The target is the bacterial PTS system lactose-specific EIIA component: MNREEATLLGFEIVAYAGEARSYLLEALKAAEKGDYDKAEALCEEANTSIKEAHKAQTSLLTMEASGDDIEYSVTMMHGQDHLMTTLLLRDLMKHLIELYKRESN

The starting binder is a nanobody: EVQLVESGGGLVQPGGSLTLSCAASGSTVSDMLPAWYRQAPGKKRELVAGIRGDGNTAYMDSVKGRFTISRDNAKNSVYLQMNSLRAEDTAVYYCAAEDFEDGGRAYWGQGTLVTVSS

Computed backbone of the complex, before any changes:
Amino acid sequence: MNREEATLLGFEIVAYAGEARSYLLEALKAAEKGDYDKAEALCEEANTSIKEAHKAQTSLLTMEASGDDIEYSVTMMHGQDHLMTTLLLRDLMKHLIELYKRESN
Amino acid sequence: EVQLVESGGGLVQPGGSLTLSCAASGSTVSDMLPAWYRQAPGKKRELVAGIRGDGNTAYMDSVKGRFTISRDNAKNSVYLQMNSLRAEDTAVYYCAAEDFEDGGRAYWGQGTLVTVSS
């Protein structure tokens, strides 16, 4: 995988991870307003986008495991960090939504 | 609110050219990581081209040499110049961008239809 191909992979990961992040952040806004059903629906939308980003990342891992050379790309690195931080936010969503539920009392 | 709006799609003959535009509002395109995608009927969405803040570009193999992505910061817009169009380029074209200044959110446009047909 040359640098241009790795850069395209990075753009793909960033776009889908960023889309997931958009859904997760909108889910928090919905929970803040007390609309927990909408918050949960938005988290499900985020999971769909995360699956697309993960497919792109998995293709990279498969190439490395097969012994293929992969040229380094800063855009691909950004895709990786964006996906990982988005996954962290997803893992926190249940706790953050629960905090909003408790404050609405 | 950040919005991306595509325009410039239409019907064109094989070998023809079109210029697609993606106008950003609610944020500055120079702070984004924009790319063009396309989705043909019954197919998955695929990445076509991307442009970095430093102006560096990347293209999928099938469009390389025929398509050019560019950015005009003064007009807050991203463009896709499509030359030597082929029937297989028929798709709805979307622009999407990560906005670095907006928490790393990504935004998608509604799409613009390009039909390449005799």

The site is helical. In the starting complex, binder CDR1, CDR2 and framework residues surround target Phe11, while CDR3 reaches target His78, His82 and the stretch from Val14 to Lys29. Numbering is sequential along each chain, without an antibody scheme. However plausible they look, all structures and binding effects here are computed, not measured. Each mutant is built on and compared with the baseline, the best design so far.

## Mutant 1

Do binder substitutions Thr28Ser, Leu33Asn and Arg52Asn rate as positive, negative or null for affinity?

Negative, by prediction. In CDR1, Asn33 keeps leucine's contact with target Phe11 but loses target Val14, possibly costing hydrophobic packing. CDR2 position 52 still lies against Phe11, and position 28 has no lasting contact either way.

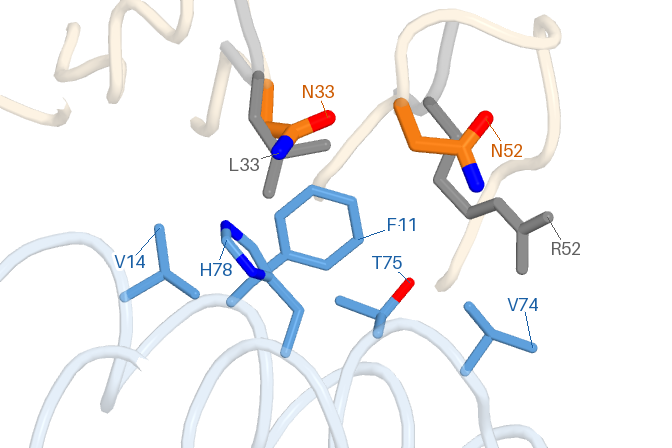
Leu33Asn and Arg52Asn near target Phe11 and Val14, with old side chains gray, new ones orange and target residues blue. Only one of the repeated predictions is pictured each time, with dashes for its possible hydrogen bonds; the discussion ignores those that don't recur across predictions.

## Mutant 2

Does Glu98Asn with Phe100Leu enhance binding?

No, predicted binding falls. In the baseline's CDR3, Glu98 hydrogen-bonds to target His78 and His82, and Phe100 rests against His78. The mutant cannot be placed reliably, so disruption of these contacts is only an inference.

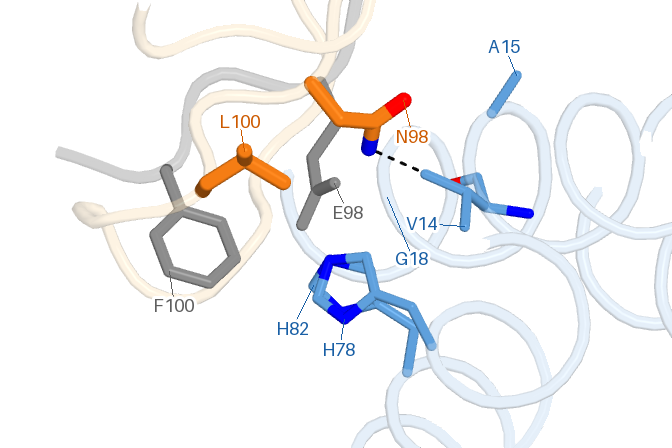
Glu98Asn and Phe100Leu with target Val14, His78 and His82.

## Mutant 3

Would you expect Leu33Tyr, Thr57Ser and Gly103Leu to help engagement?

No, they are predicted to hinder it. Tyr33 trades target Val14 for Thr75 and His78, and binder Ala35 loses target Phe11, suggesting that the larger ring disturbs local packing. Leu103 gains target Leu25, while position 57 still only grazes target Glu4.

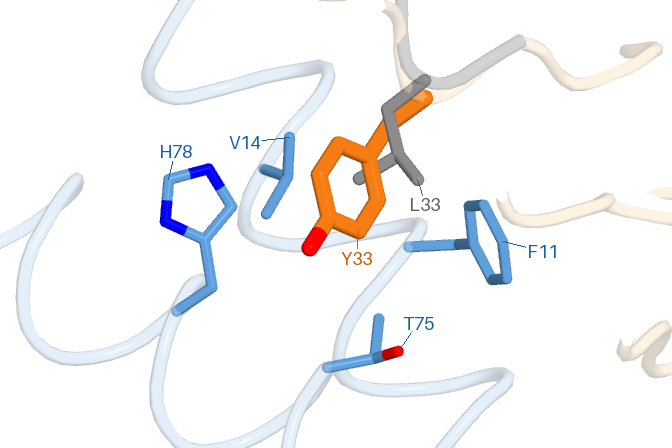
Leu33Tyr among target Phe11, Val14, Thr75 and His78.

## Mutant 4

Does binding get worse or better with Tyr59His and Gly103Glu?

Better, as modelled, and this becomes the baseline. Binder positions 59 and 103 keep their backbone hydrogen bonds to target Glu4 and Arg21, respectively. Glu103 adds a side chain whose methylenes can lie against target Leu25. That may explain the gain, though His59 could contribute.

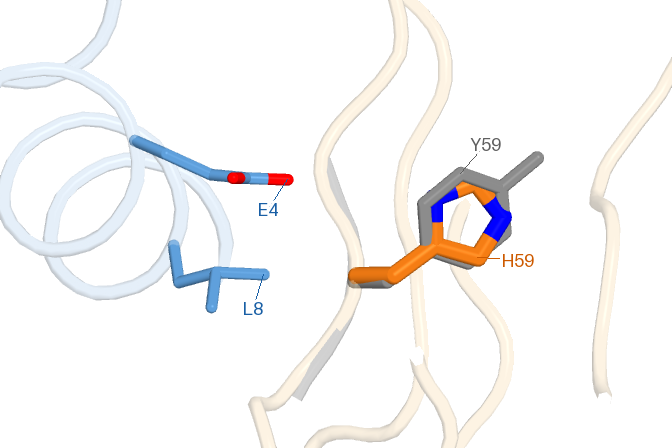
Tyr59His beside target Glu4 and Leu8.

## Mutant 5

If Arg52Trp and Gly104Glu were adopted, would they be worth keeping?

No, computed binding declines. Trp52 adds target Thr7 to its Phe11 contact, while binder Ala58 loses Thr7. Glu104 keeps the backbone bond to target His82 and adds packing there, and binder Glu98 regains a hydrogen bond to that histidine. These contacts do not explain the decline.

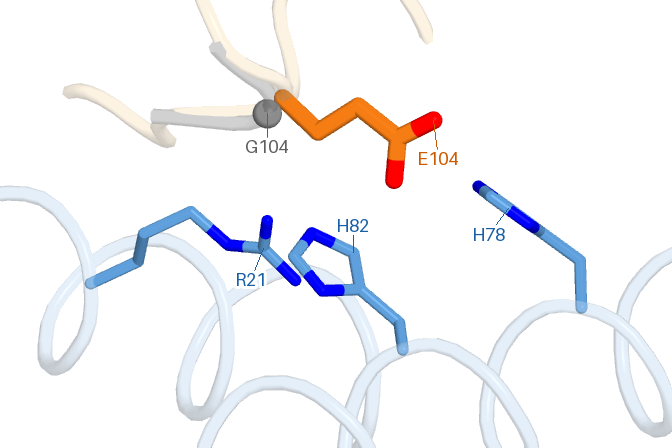
Gly104Glu near target Arg21, His78 and His82.

## Mutant 6

How would you characterise the outcome of Asn56Tyr with Glu101Ala?

Predicted binding improves, and both carry forward. Asn56 has no stable contact, whereas Tyr56 reaches from CDR2 to target Thr7, plausibly burying more surface with its ring. Position 101 holds no lasting contact, although removing its charge might matter.

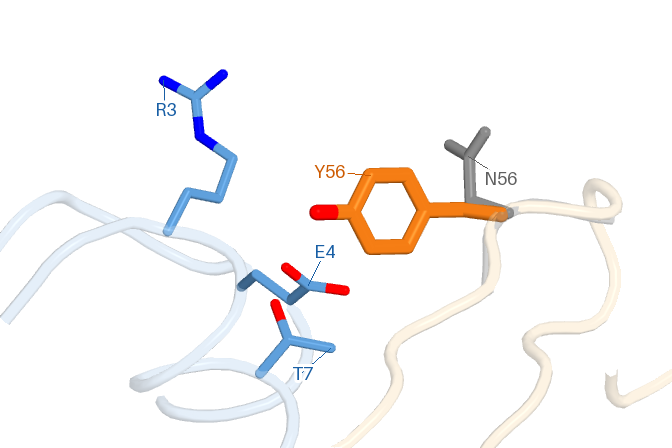
Asn56Tyr beside target Arg3, Glu4 and Thr7.

## Mutant 7

Is Leu33Asn with Glu103Gly positive, negative or null for affinity?

Negative, the prediction says. Position 33 loses target Val14 and position 103 loses target Leu25. Binder Arg52 gains a hydrogen bond to target Thr75, apparently too little to offset the lost nonpolar contact.

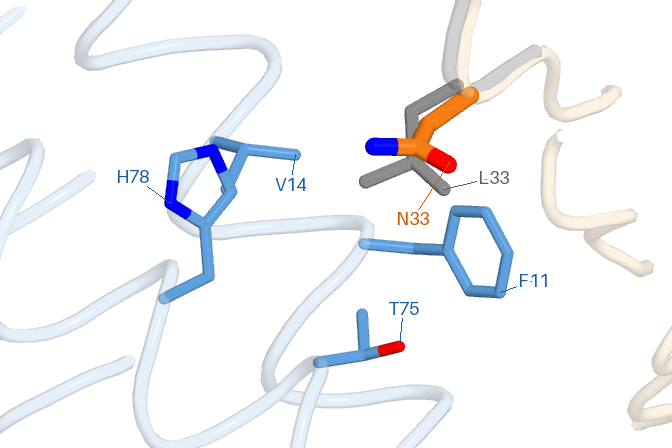
Leu33Asn near target Phe11, Val14 and Thr75.

## Mutant 8

Do Leu33Thr, Ile51Leu and Arg105Glu enhance binding?

No, modelled binding drops sharply. In CDR3, Arg105 forms a salt bridge with target Glu26. Glu105 still touches target Ser22 and Leu25 but cannot pair with another acid. Charge reversal may not be the whole cause, since Thr33 loses target Val14, and binder Ala35 and Leu47 lose target Phe11. Position 51 remains marginal.

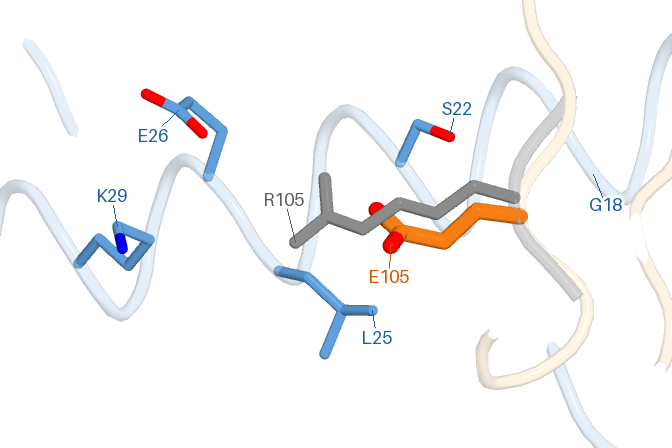
Arg105Glu with target Ser22, Leu25, Glu26 and Lys29.

## Mutant 9

Would you expect Leu33Asn, Arg52Asn and Asp54Gly to help engagement?

Yes, they are predicted to help, and they join the baseline. Both asparagines touch target Phe11, and Asn52 adds a hydrogen bond to target Thr75. Packing is lost between binder position 33 and target Val14, Phe100 and target His78, and Trp108 and target Glu19.

The same asparagines appear in mutant 1, without the Thr75 bond. The difference may come from the intervening substitutions, the retained Thr28, or Gly54, which has no stable contact but removes a charge and could loosen CDR2.

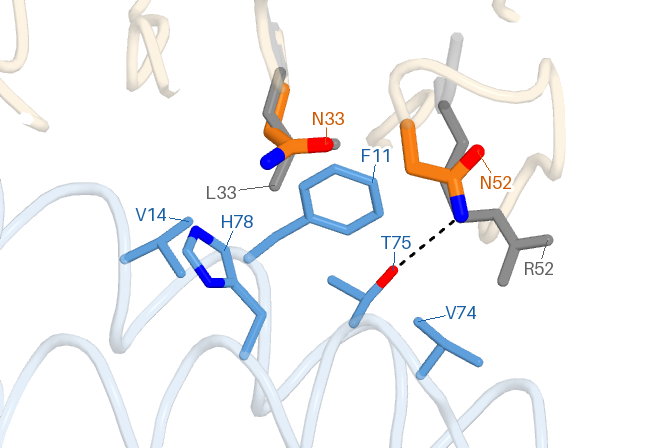
Leu33Asn and Arg52Asn with target Phe11, Val14 and Thr75.

## Mutant 10

Can you tell whether binding gets worse or better with Gly50Asn, Ala58Arg and Glu103Asn?

Much worse, by prediction, with no dependable bound arrangement. In the baseline, Ala58 sits against target Glu4, Thr7 and Leu8, Gly50 skims target Phe11, and Glu103 meets target Leu25. Crowding at the small CDR2 positions is a reasonable but unproven explanation.

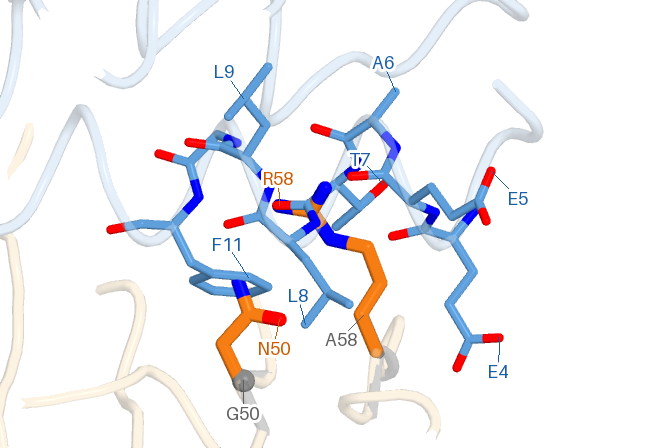
Ala58Arg and Gly50Asn, laid onto the earlier design's pose, near target Glu4, Thr7, Leu8 and Phe11.

## Mutant 11

Would Pro34Val, Asn52Gln and Phe100Tyr be worth keeping?

Not especially; computed binding barely changes, and the baseline stays. Gln52 keeps target Phe11 but loses the bond to target Thr75, suggesting that this bond is dispensable. Positions 34 and 100 still only brush target Phe11 and His78, respectively.

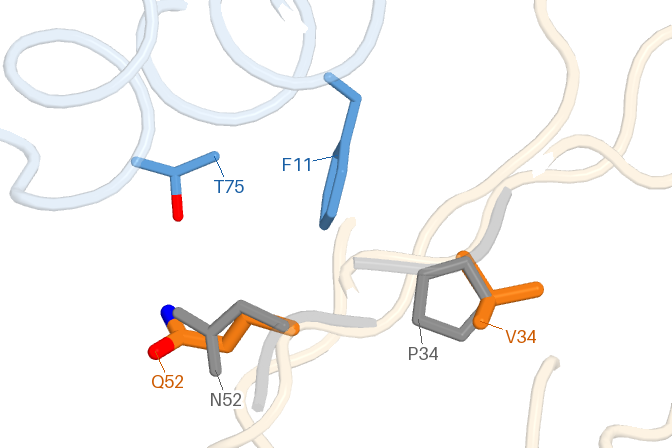
Asn52Gln and Pro34Val near target Phe11 and Thr75.

## Mutant 12

What is the binding outcome of Tyr56Thr with His59Tyr?

Predicted binding is impaired. Tyr56 covers target Arg3 and Thr7, whereas the shorter threonine hardly reaches the surface, a likely reason. Position 59 keeps its backbone bond to target Glu4, and binder Leu47 gains target Glu12.

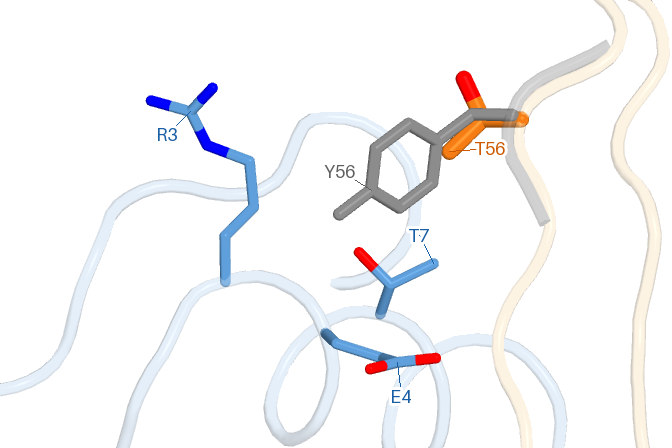
Tyr56Thr beside target Arg3, Glu4 and Thr7.

## Mutant 13

Do Glu98His and Ala106Leu rate as positive, negative or null for affinity?

Negative, as computed. His98 keeps glutamate's contacts and adds a hydrogen bond to target His82. Leu106 reaches target Glu19 but loses the backbone-to-backbone bond with target Gly18, and binder Trp108 loses its bond to Glu19. Extra bulk may push CDR3 off the helix. Elsewhere, Asn52 leaves target Phe11, while Tyr56 bonds to the backbone of target Glu4.

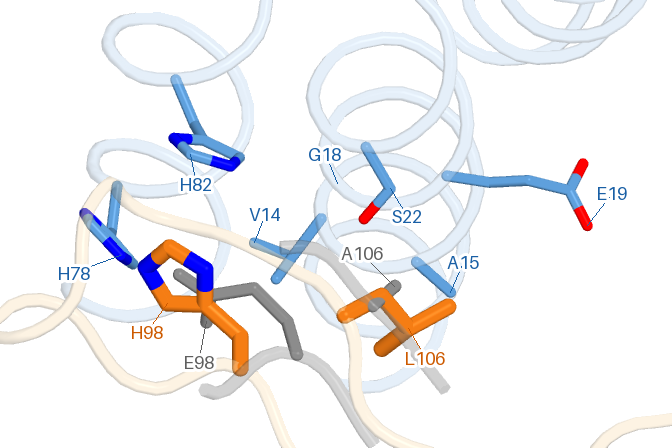
Ala106Leu and Glu98His with target Gly18, Glu19, His78 and His82.

## Mutant 14

Does Ala58Asp with Ala106Pro enhance binding?

No, predicted binding falls steeply, and no trustworthy placement emerges. Ala106 uses its backbone to bond with target Gly18 and Ser22, an arrangement that proline, lacking an amide hydrogen, could break. Asp58 would also bring negative charge near target Glu4. Either could be responsible.

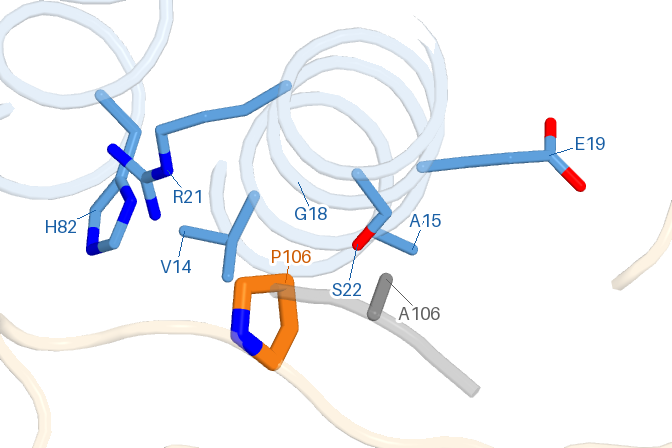
Ala106Pro with target Ala15, Gly18 and Ser22.

## Mutant 15

Would you expect Ala35Lys, Asn52Asp and Glu103Tyr to help the binder engage?

No, they are expected to hinder it greatly. Lys35 still touches target Phe11 but puts a long, charged chain in a hydrophobic spot. Asp52 loosens from target Phe11 and Thr75, and binder Glu98 loses target His78 and His82. Tyr103 preserves glutamate's contacts, so the new charges seem likelier causes. Added contacts from Leu47 to target Glu12 and Tyr56 to target Glu4 do not compensate.

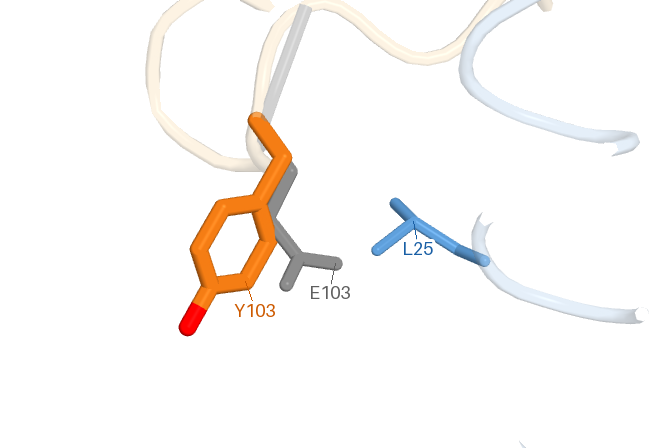
Glu103Tyr beside target Leu25.

## Mutant 16

Does binding get worse or better with Tyr56Val, His59Tyr and Glu103Gly?

Worse, as modelled. Val56 gives up close contact with target Arg3 and Thr7, and Gly103 gives up target Leu25. The backbone bonds at 59 and 103 persist and Leu47 gains target Glu12, so lost side-chain packing is the probable cause.

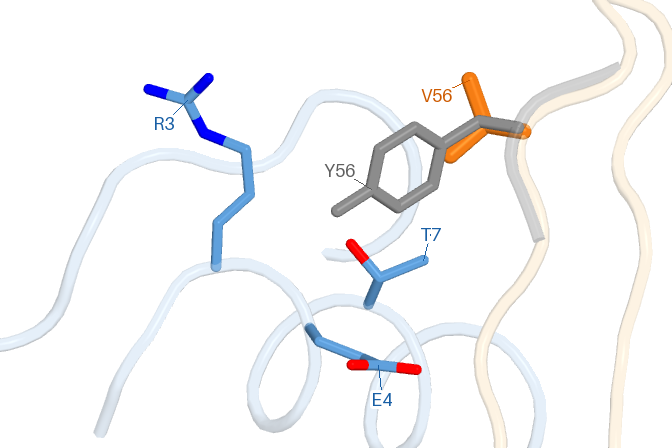
Tyr56Val beside target Arg3, Glu4 and Thr7.

## The resulting design

Mutant 9 is the overall best, predicted to bind far better than the start. It carries Leu33Asn, Arg52Asn, Asp54Gly, Asn56Tyr, Tyr59His, Glu101Ala and Gly103Glu.

Its sequence is: EVQLVESGGGLVQPGGSLTLSCAASGSTVSDMNPAWYRQAPGKKRELVAGINGGGYTAHMDSVKGRFTISRDNAKNSVYLQMNSLRAEDTAVYYCAAEDFADEGRAYWGQGTLVTVSS

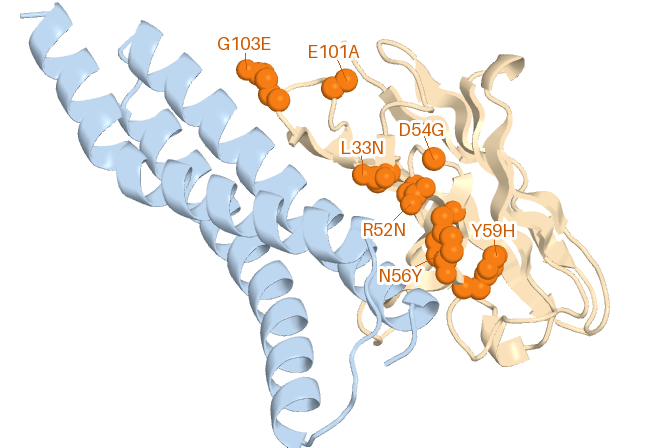
The final complex, with the target pale blue, the binder pale orange and side chains that differ from the start as orange spheres.

What does this target want from a binder?

Around target Phe11, the predictions favor compact, uncharged binder residues: Ala35, with Asn33 and Asn52 in a suitable background, supported by framework Tyr37. Near target Thr7, they favor an aromatic ring at 56 and a small residue at 58, while framework Lys64 pairs with target Glu4.

In CDR3, they favor Glu98 against target His78 and His82, a side chain such as Glu103 reaching target Leu25, and Arg105 paired with target Glu26. Small Ala106 lets the backbone bond to the target helix.

They disfavor mutants that add bulk or charge at 35 or 58, shorten 56, reverse the charge at 105, or put leucine or proline at 106. Because the substitutions come in groups, each single-position preference remains an inference.